# Mutating a nanobody against a bacterial NTF2 family protein

The starting design was a 114-residue nanobody set against a bacterial protein of the nuclear transport factor 2 (NTF2) family. All structures and binding effects here came from computation, not experiment.

Target: MGLDEQVRRVADELEIRNLLARLAQMADDGDLNEYVQLFTEDGSWQGPDGGVRRGRADLLAGAQERRASGIQGPNTNTRHVVTTTVIQLAGDTATGRTYYHYYGNTQGVPEQRTMGVYEDEFRRTAQGWKMARRVIQGPPPP

Starting nanobody: QVQLQESGGGLVQAGGSLRLSCAASGSISSIYRMGWYRQAPGKQREFVAISSKKGDFVAGSVKGRFTISRDNAKNTVYLQMNSLEPEDTAVYYCNVLDSRGSYWGQGTQVTVSA

Structure prediction before any mutation:
Amino acid sequence: MGLDEQVRRVADELEIRNLLARLAQMADDGDLNEYVQLFTEDGSWQGPDGGVRRGRADLLAGAQERRASGIQGPNTNTRHVVTTTVIQLAGDTATGRTYYHYYGNTQGVPEQRTMGVYEDEFRRTAQGWKMARRVIQGPPPP
Amino acid sequence: QVQLQESGGGLVQAGGSLRLSCAASGSISSIYRMGWYRQAPGKQREFVAISSKKGDFVAGSVKGRFTISRDNAKNTVYLQMNSLEPEDTAVYYCNVLDSRGSYWGQGTQVTVSA
């Protein structure tokens, strides 16, 4: 593996790790229209209850629902923290396995409400790396 | 495949009421949630209400006027819309979520005249 290829692999992994952080921050605090742009146009999301959403319009509907129910979003006193992550690059695609924490009561003494695993697929696009498929393994928030 | 049958839309004067229903049929696995979204002309589709195992929730803009309910035996969700206002005018869409996918109805038009 030549130096140029090694640099591309490092850059790719860093971009994907930033994407993971942006996904969490946008879901918790950001504009949901910007959130869905972090997915591919055909992107999918499967929640811990097993429900699946496909495509940006459907992903937006799901994110709006989660904001309305109060399990995430501004002023909900909640936070997702992404951490322990393994990325495997394969050209213009990649996979990721990420442990995450979900907290409540974040303006006081934070309470960890759940831990879970993201099983992720990523795709390189003309606009950079995007989430193509996210499967959440873990109990739904209480 | 899941089929959704929406009904109950129409024209109503401001202050009036409508009740929407959405029945899910076909190859149904366990339904995790059912809900309503709406889209006014030139606007983005927006959340209205959801019914799930964790409870029922309505958007703040319609809280106190709209009530969601669900009949699990019939796989049917209802949206009771009271004190309707002209800004409630939109196409209302049923959304059903199960383990295989997300299903959207064709929409039913609700028009609230001044």
């Amino acid at each position: 593996m030549g130096l140029d290829e090694q640099v591309r692999r490092v850059a790719d992994e860093l971009e994907i790790r930033n994407l993971l952080a942006r996904l969490a921050q946008m879901a918790d605090d950001g504009d949901l229209n910007e959130y869905v742009q972090l997915f591919t146009e055909d992107g999918s999301w499967q929640g811990p209850d097993g429900g699946v959403r496909r495509g940006r319009a459907d992903l937006l509907a799901g994110a709006q629902e989660r904001r309305a129910s109060g399990i995430q979003g501004p002023n909900t006193n909640t936070r997702h923290v992404v951490t322990t992550t393994v990325i495997q690059l394969a050209g213009d695609t990649a996979t990721g396995r990420t442990y995450y924490h979900y907290y409540g009561n974040t303006q006081g003494v934070p309470e960890q409400r759940t831990m879970g695993v993201y099983e992720d697929e990523f795709r390189r696009t003309a606009q950079g790396w995007k989430m193509a498929r996210r499967v959440i393994q873990g109990p739904p928030p209480p | 495949q899941v089929q959704l049958q929406e009904s109950g839309g129409g024209l109503v004067q401001a202050g009036g009421s409508l009740r929407l229903s959405c029945a899910a049929s076909g190859s149904i696995s366990s339904i995790y949630r059912m809900g309503w979204y709406r889209q006014a002309p030139g606007k983005q589709r927006e959340f209205v209400a959801i019914s799930s195992k964790k409870g029922d929730f309505v958007a703040g803009s319609v809280k106190g006027r709209f009530t969601i309910s669900r009949d699990n035996a019939k796989n049917t969700v209802y949206l009771q819309m009271n004190s309707l206002e002209p800004e409630d005018t939109a196409v209302y869409y049923c959304n059903v979520l199960d383990s295989r996918g997300s299903y959207w109805g064709q929409g039913t038009q609700v028009t609230v005249s001044a």

Numbering runs sequentially along each chain, with no antibody scheme. The nanobody's framework residues Y37, Q44, R45, F47 and W104 lay along the target helix spanning D58 to S69, while R33 in CDR1 formed a salt bridge with that helix's E65. CDR3 ran beside the target strand from G50 to R54. Each design below was compared with the parent, meaning the best design up to that point.

## 1. Y32L

Binder Y32, in CDR1, rested against target G50 and G51. The Y32L variant seemed, in the prediction, to bind about as strongly as the parent and was not kept. Leucine touched target D49 instead, and binder L97 lost contact with target V52. The aromatic ring appeared dispensable.

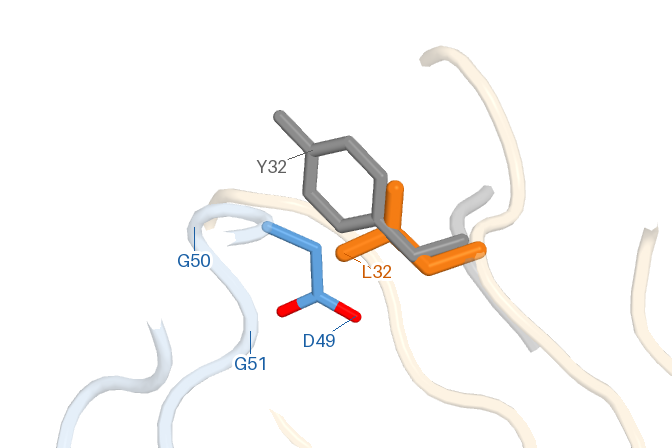
Y32L beside target D49, G50 and G51, with the old side chain in gray, the new one in orange and target residues in blue. Here and below, any dashes link polar atoms that lie close in one sampled model; a bond that most other predictions lack is treated as absent in the text.

## 2. G101H

Binder G101, in CDR3, only grazed target V52. The binder bearing G101H was predicted to perform like the parent, which stayed in place. Histidine also just brushed V52, and binder L97 again lost that contact. The position probably had room for a side chain but little for it to grip.

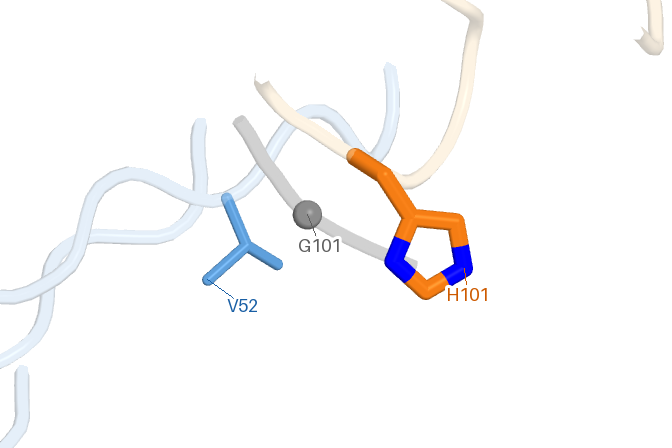
G101H next to target V52.

## 3. I50V

Binder I50, in CDR2, leaned on E65 of the target helix. With I50V, the predicted association improved greatly, and this design became the parent. Valine still met E65, and binder L97 lost contact with target V52, so the contacts did not explain the gain. Valine keeps isoleucine's branch near the backbone with one carbon less, and may simply have sat more comfortably against the helix.

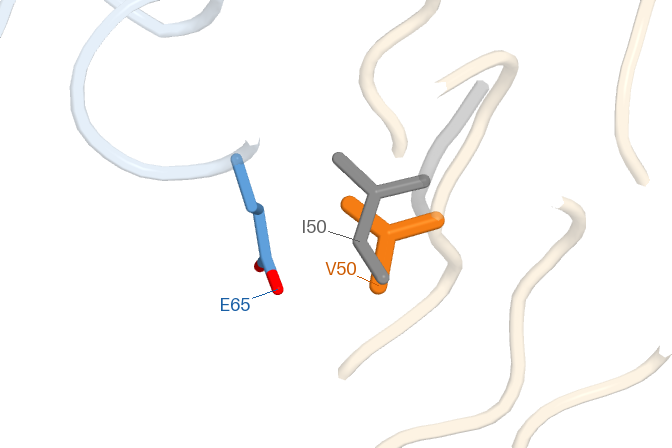
I50V against target E65.

## 4. S99K

Binder S99, in CDR3, made glancing contact with target G50. Once the binder acquired S99K, the modelled complex was less stable, and the mutation was dropped. Lysine merely skimmed target Q46, G50 and V52. Binder S102 gained contact with target R53, while binder Q44 lost target L60. Extra positive charge may have been unwelcome near a strand carrying R53 and R54.

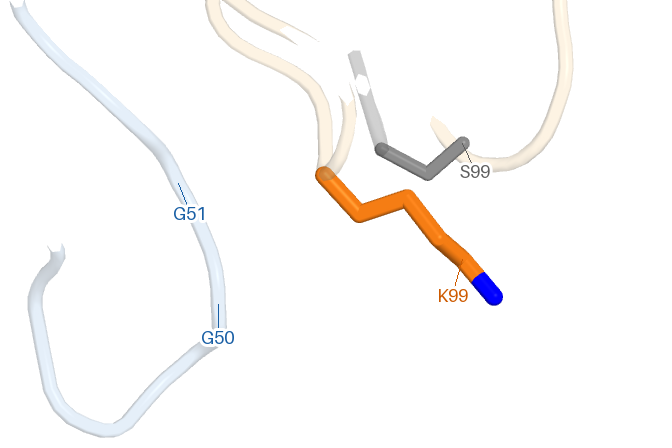
S99K near target G50 and G51.

## 5. Y32F+L97R

In the parent, binder Y32 touched target D49, G50 and G51, and L97 in CDR3 lay against target G51 and R53. The Y32F+L97R variant was predicted to bind far less strongly and was discarded. It had no reliable placement, so its contacts could not be read. An arginine beside target R53 could cause repulsion, but the two mutations could not be separated.

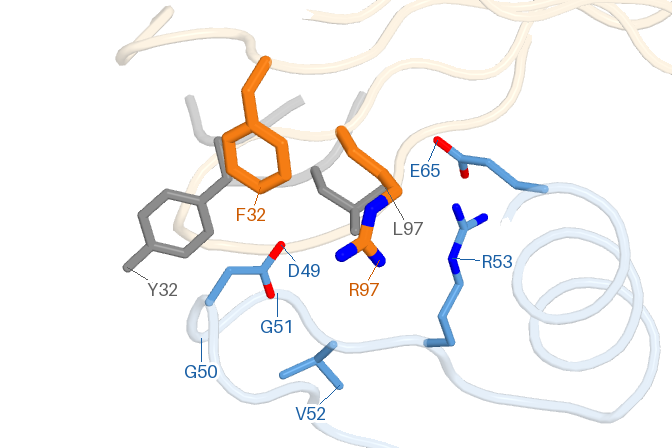
Y32F+L97R with target D49, G50, G51, V52, R53 and E65.

## 6. V50L

Binder V50 sat against target E65. The binder bearing V50L underperformed the parent in the prediction, so valine stayed. Leucine still reached E65, but binder F47 lost contact with target Q64. Its shape, branched farther from the backbone, may have disturbed how the neighboring framework met the helix.

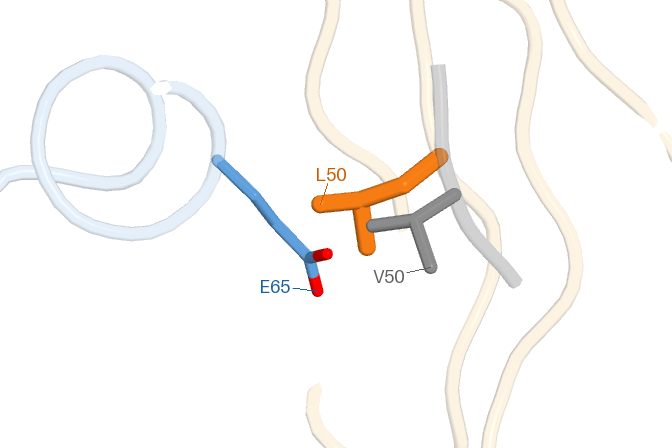
V50L against target E65.

## 7. L97A

Binder L97 covered target G51 and R53. With L97A, the predicted association deteriorated sharply, and leucine was retained. No dependable binding mode emerged. A methyl group was probably too small to cover the exposed backbone at G51 or the nonpolar stem of R53, both natural partners for a hydrophobic side chain.

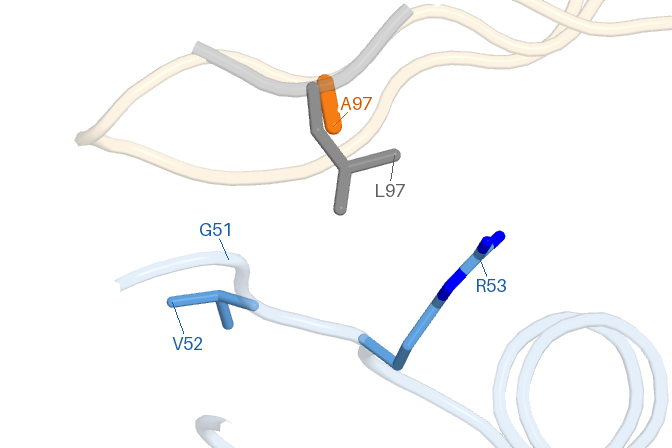
L97A beside target G51, V52 and R53.

## 8. Y32L

This time Y32L was made on the I50V background, where Y32 touched target D49, G50 and G51. The mutation gave a complex predicted to be more stable, and I50V+Y32L became the parent. Leucine touched only G50, so added contact did not account for the gain. Since the same mutation was neutral in design 1, its value apparently depended on the fit that V50 had established.

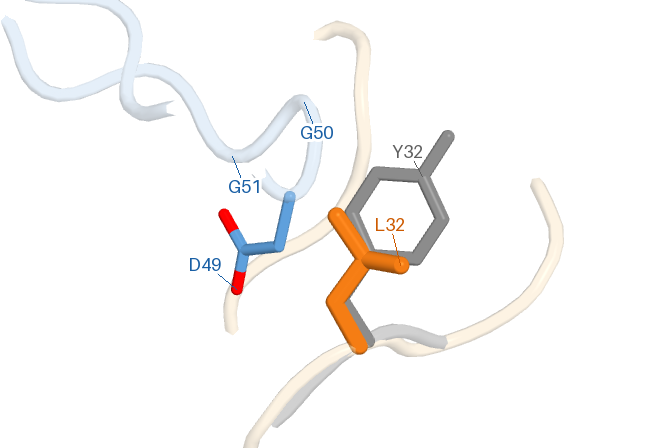
Y32L near target D49, G50 and G51.

## 9. S102G

Binder S102, in CDR3, paired backbone to backbone with target V52, hydrogen-bonded to R53 and D58, and also rested against R53. The S102G variant seemed to bind far less strongly in the model and was set aside. Glycine kept the backbone bond but lost the R53 and D58 interactions, and binder L97 regaining target V52 did not compensate. The serine hydroxyl probably tied CDR3 to both strand and helix, and glycine may also have loosened the loop.

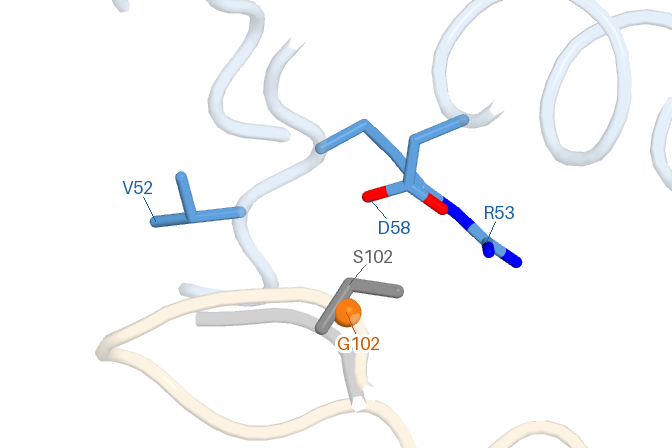
S102G with target V52, R53 and D58.

## 10. N95A+G101D

Binder N95, at the base of CDR3, hydrogen-bonded to target R53, while G101 lightly touched target V52. The binder bearing N95A+G101D was predicted to fall far short of the parent and was not kept. Its position on the target was uncertain. Alanine cannot make asparagine's side-chain hydrogen bond, a plausible cause, but the histidine tolerated earlier at 101 did not show that aspartate was harmless there.

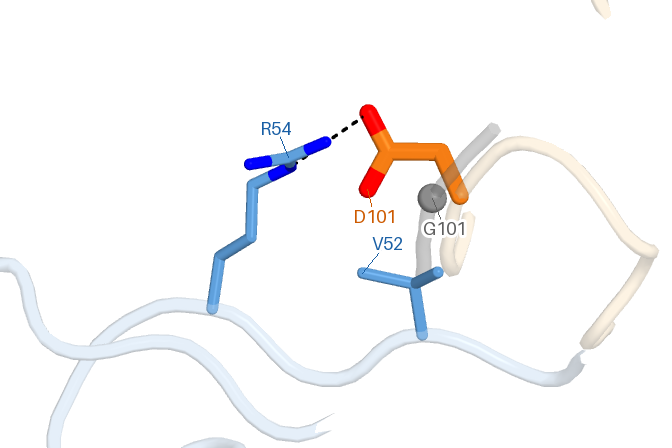
G101D near target V52 and R54.

## 11. S99N

Binder S99 now brushed target Q46, G50 and V52. With S99N, the predicted association held, and the parent was unchanged. Asparagine made the same faint contacts. Together with design 4, this suggested a peripheral position that accepted a small neutral polar residue more readily than a long positive one.

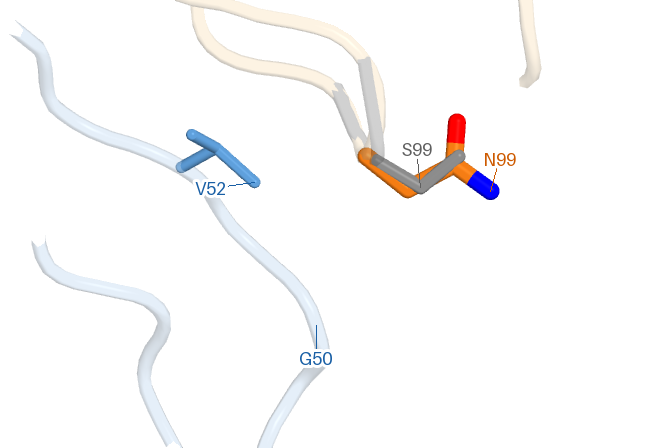
S99N near target G50 and V52.

## 12. S102E

Binder S102 linked target V52, R53 and D58 through hydrogen bonds. When it acquired S102E, the binder formed a far less stable modelled complex, and serine stayed. The variant could not be placed with confidence. Glutamate might look like a partner for R53, but it is much longer than serine and would bring negative charge close to D58. The site probably needed a small, neutral group able to donate and accept hydrogen bonds.

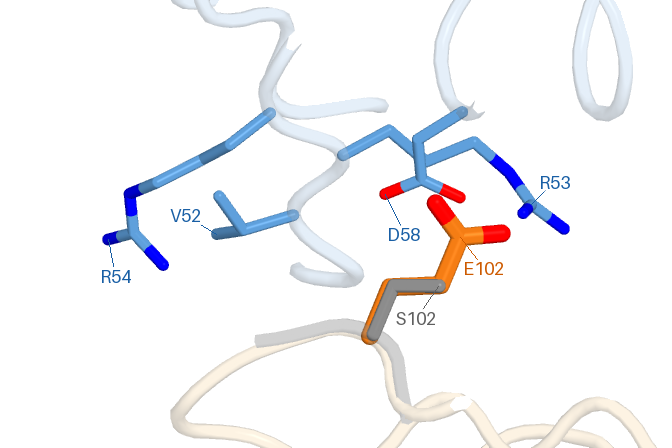
S102E laid onto the parent's pose, with target V52, R53, R54 and D58.

## 13. N95G+S99N

Binder N95 hydrogen-bonded to target R53, and S99 skimmed target Q46, G50 and V52. The N95G+S99N variant was predicted to bind far less strongly than the parent and was dropped. It lacked a trustworthy pose. Because S99N alone had been neutral on this same parent, N95G was the likely cause. Loss of the bond to R53 would fit design 10 too, though glycine could also have destabilized the base of the loop.

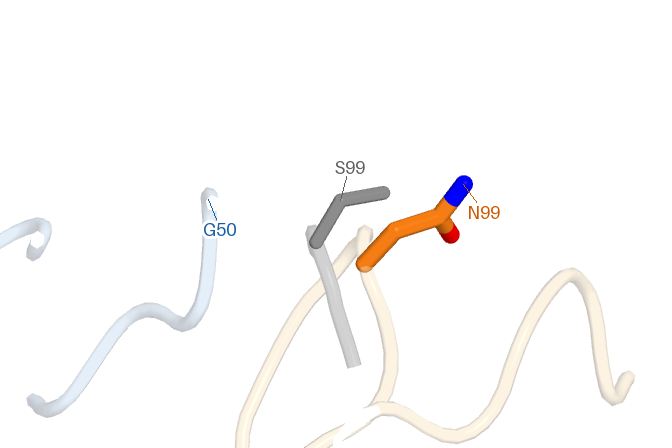
S99N laid onto the parent's pose, near target G50.

## 14. D98K

Binder D98, in CDR3, shared a backbone hydrogen bond with target V52. The binder bearing D98K underperformed the parent by a wide predicted margin and was discarded. The backbone bond survived and binder Y37 gained a hydrogen bond to target E65, but binder L32 lost target G50 and binder S102 lost its hydrogen bond to target R53. The long, positive side chain may have acted indirectly, shifting the loops beside an arginine-bearing strand.

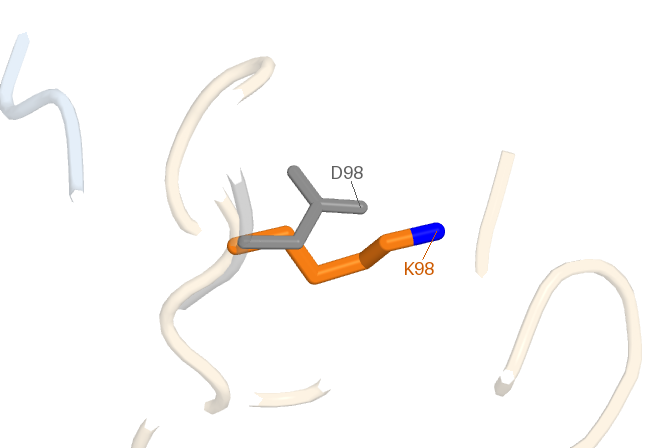
D98K, with no target residue close enough to be drawn.

## 15. F57V+D98G

Binder F57, in CDR2, lay against target A68 and S69, while D98 bonded through its backbone to target V52. With F57V+D98G, the predicted association improved, and both mutations entered the parent. Valine kept both helix contacts, glycine kept the backbone bond, and binder L97 regained target V52. Neither mutation could be credited alone, but the pair showed that neither the ring at 57 nor the acid at 98 was required in this setting.

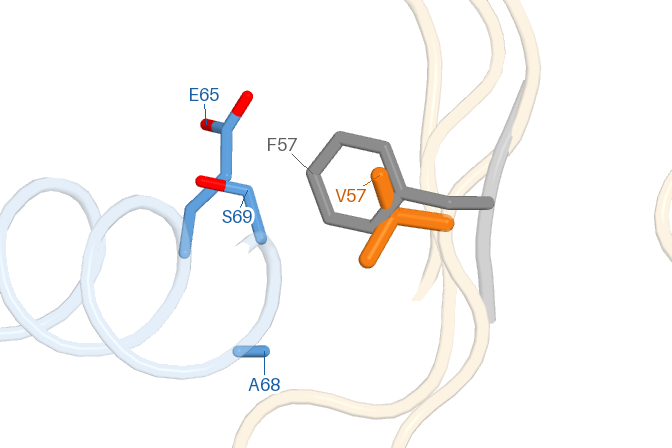
F57V beside target E65, A68 and S69.

## 16. V50Y+L97V

Binder V50 touched target E65, and L97 spanned target G51, V52 and R53. After V50Y+L97V, the modelled complex was about as stable as before, and the parent stayed. Tyrosine still met E65, valine at 97 reached only G51, and binder Y37 gained a hydrogen bond to target R53. Gains and losses may have cancelled. Tolerance of tyrosine here also cautioned against reading position 50 as simply "smaller is better."

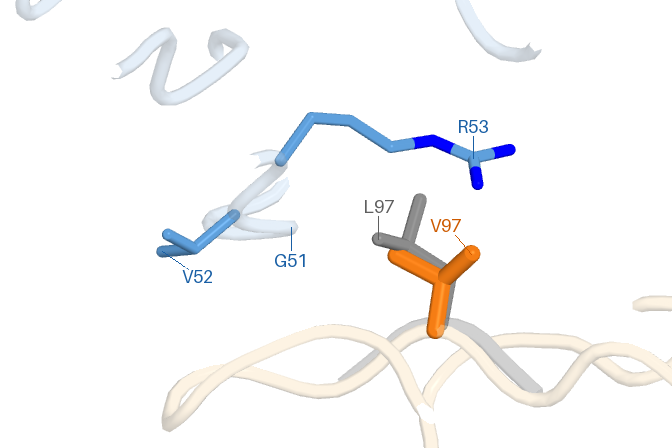
L97V beside target G51, V52 and R53.

## 17. L97M

Binder L97 lay across target G51, V52 and R53. The L97M variant seemed to bind less strongly in the prediction and was not adopted. Methionine touched the same residues, while binder K54 lost a hydrogen bond to the backbone of target P141. The local contacts did not explain the decline, though a flexible, unbranched chain may have seated CDR3 less firmly.

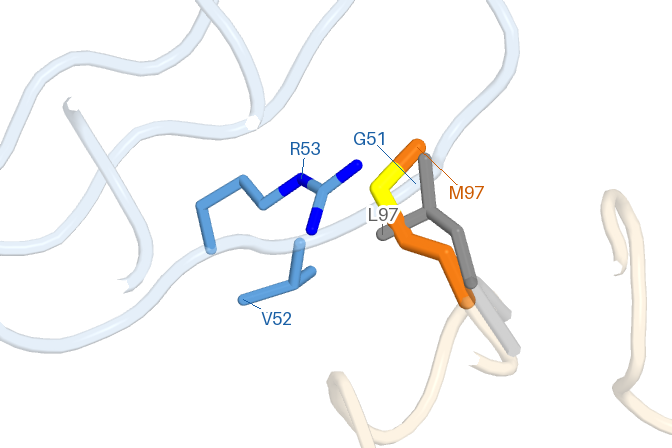
L97M against target G51, V52 and R53.

## What the predictions favor on this target

The best design overall was design 15, carrying Y32L+I50V+F57V+D98G, and it was predicted to bind far better than the start.

Final nanobody: QVQLQESGGGLVQAGGSLRLSCAASGSISSILRMGWYRQAPGKQREFVAVSSKKGDVVAGSVKGRFTISRDNAKNTVYLQMNSLEPEDTAVYYCNVLGSRGSYWGQGTQVTVSA

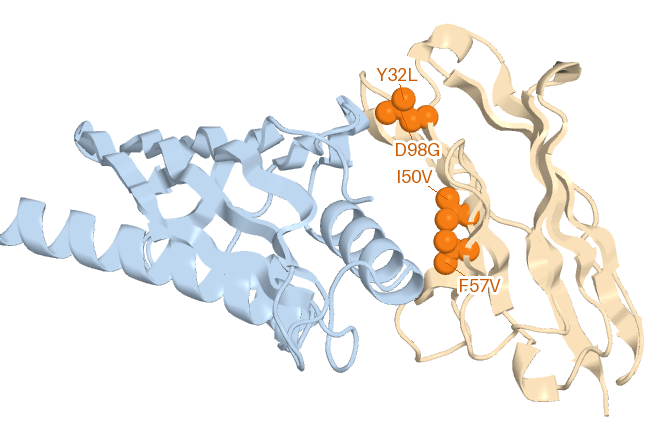
The whole final complex, with the target in pale blue, the binder in pale orange and the side chains that differ from the start as orange spheres.

Along the target strand, the predictions favored a CDR3 that paired with the V52 backbone through binder positions 98 and 102. They favored asparagine at 95 to engage target R53, serine at 102 to bridge R53 and D58, and leucine at 97 to cover G51 through R53. Valine at 97 was tolerated alongside V50Y, but alanine and methionine lost ground.

Along the target helix, they favored valine at binder position 50 over isoleucine or leucine. Leucine at 32, by the target's D49 and G50, helped once V50 was present, and valine at 57 and glycine at 98 helped as a pair. Binder R33, salt-bridged to target D49 and E65 in the final model, and framework residues Y37, Q44, R45, F47 and W104 also carried the interface, though none was mutated.

Positions 99 and 101 offered some latitude but no gain. The predictions argued against lysine at 98 or 99, glycine or glutamate at 102, and removing the side chain at 95. Overall, they favored compact hydrophobic contacts and intact, neutral hydrogen-bonding partners for target R53 and D58.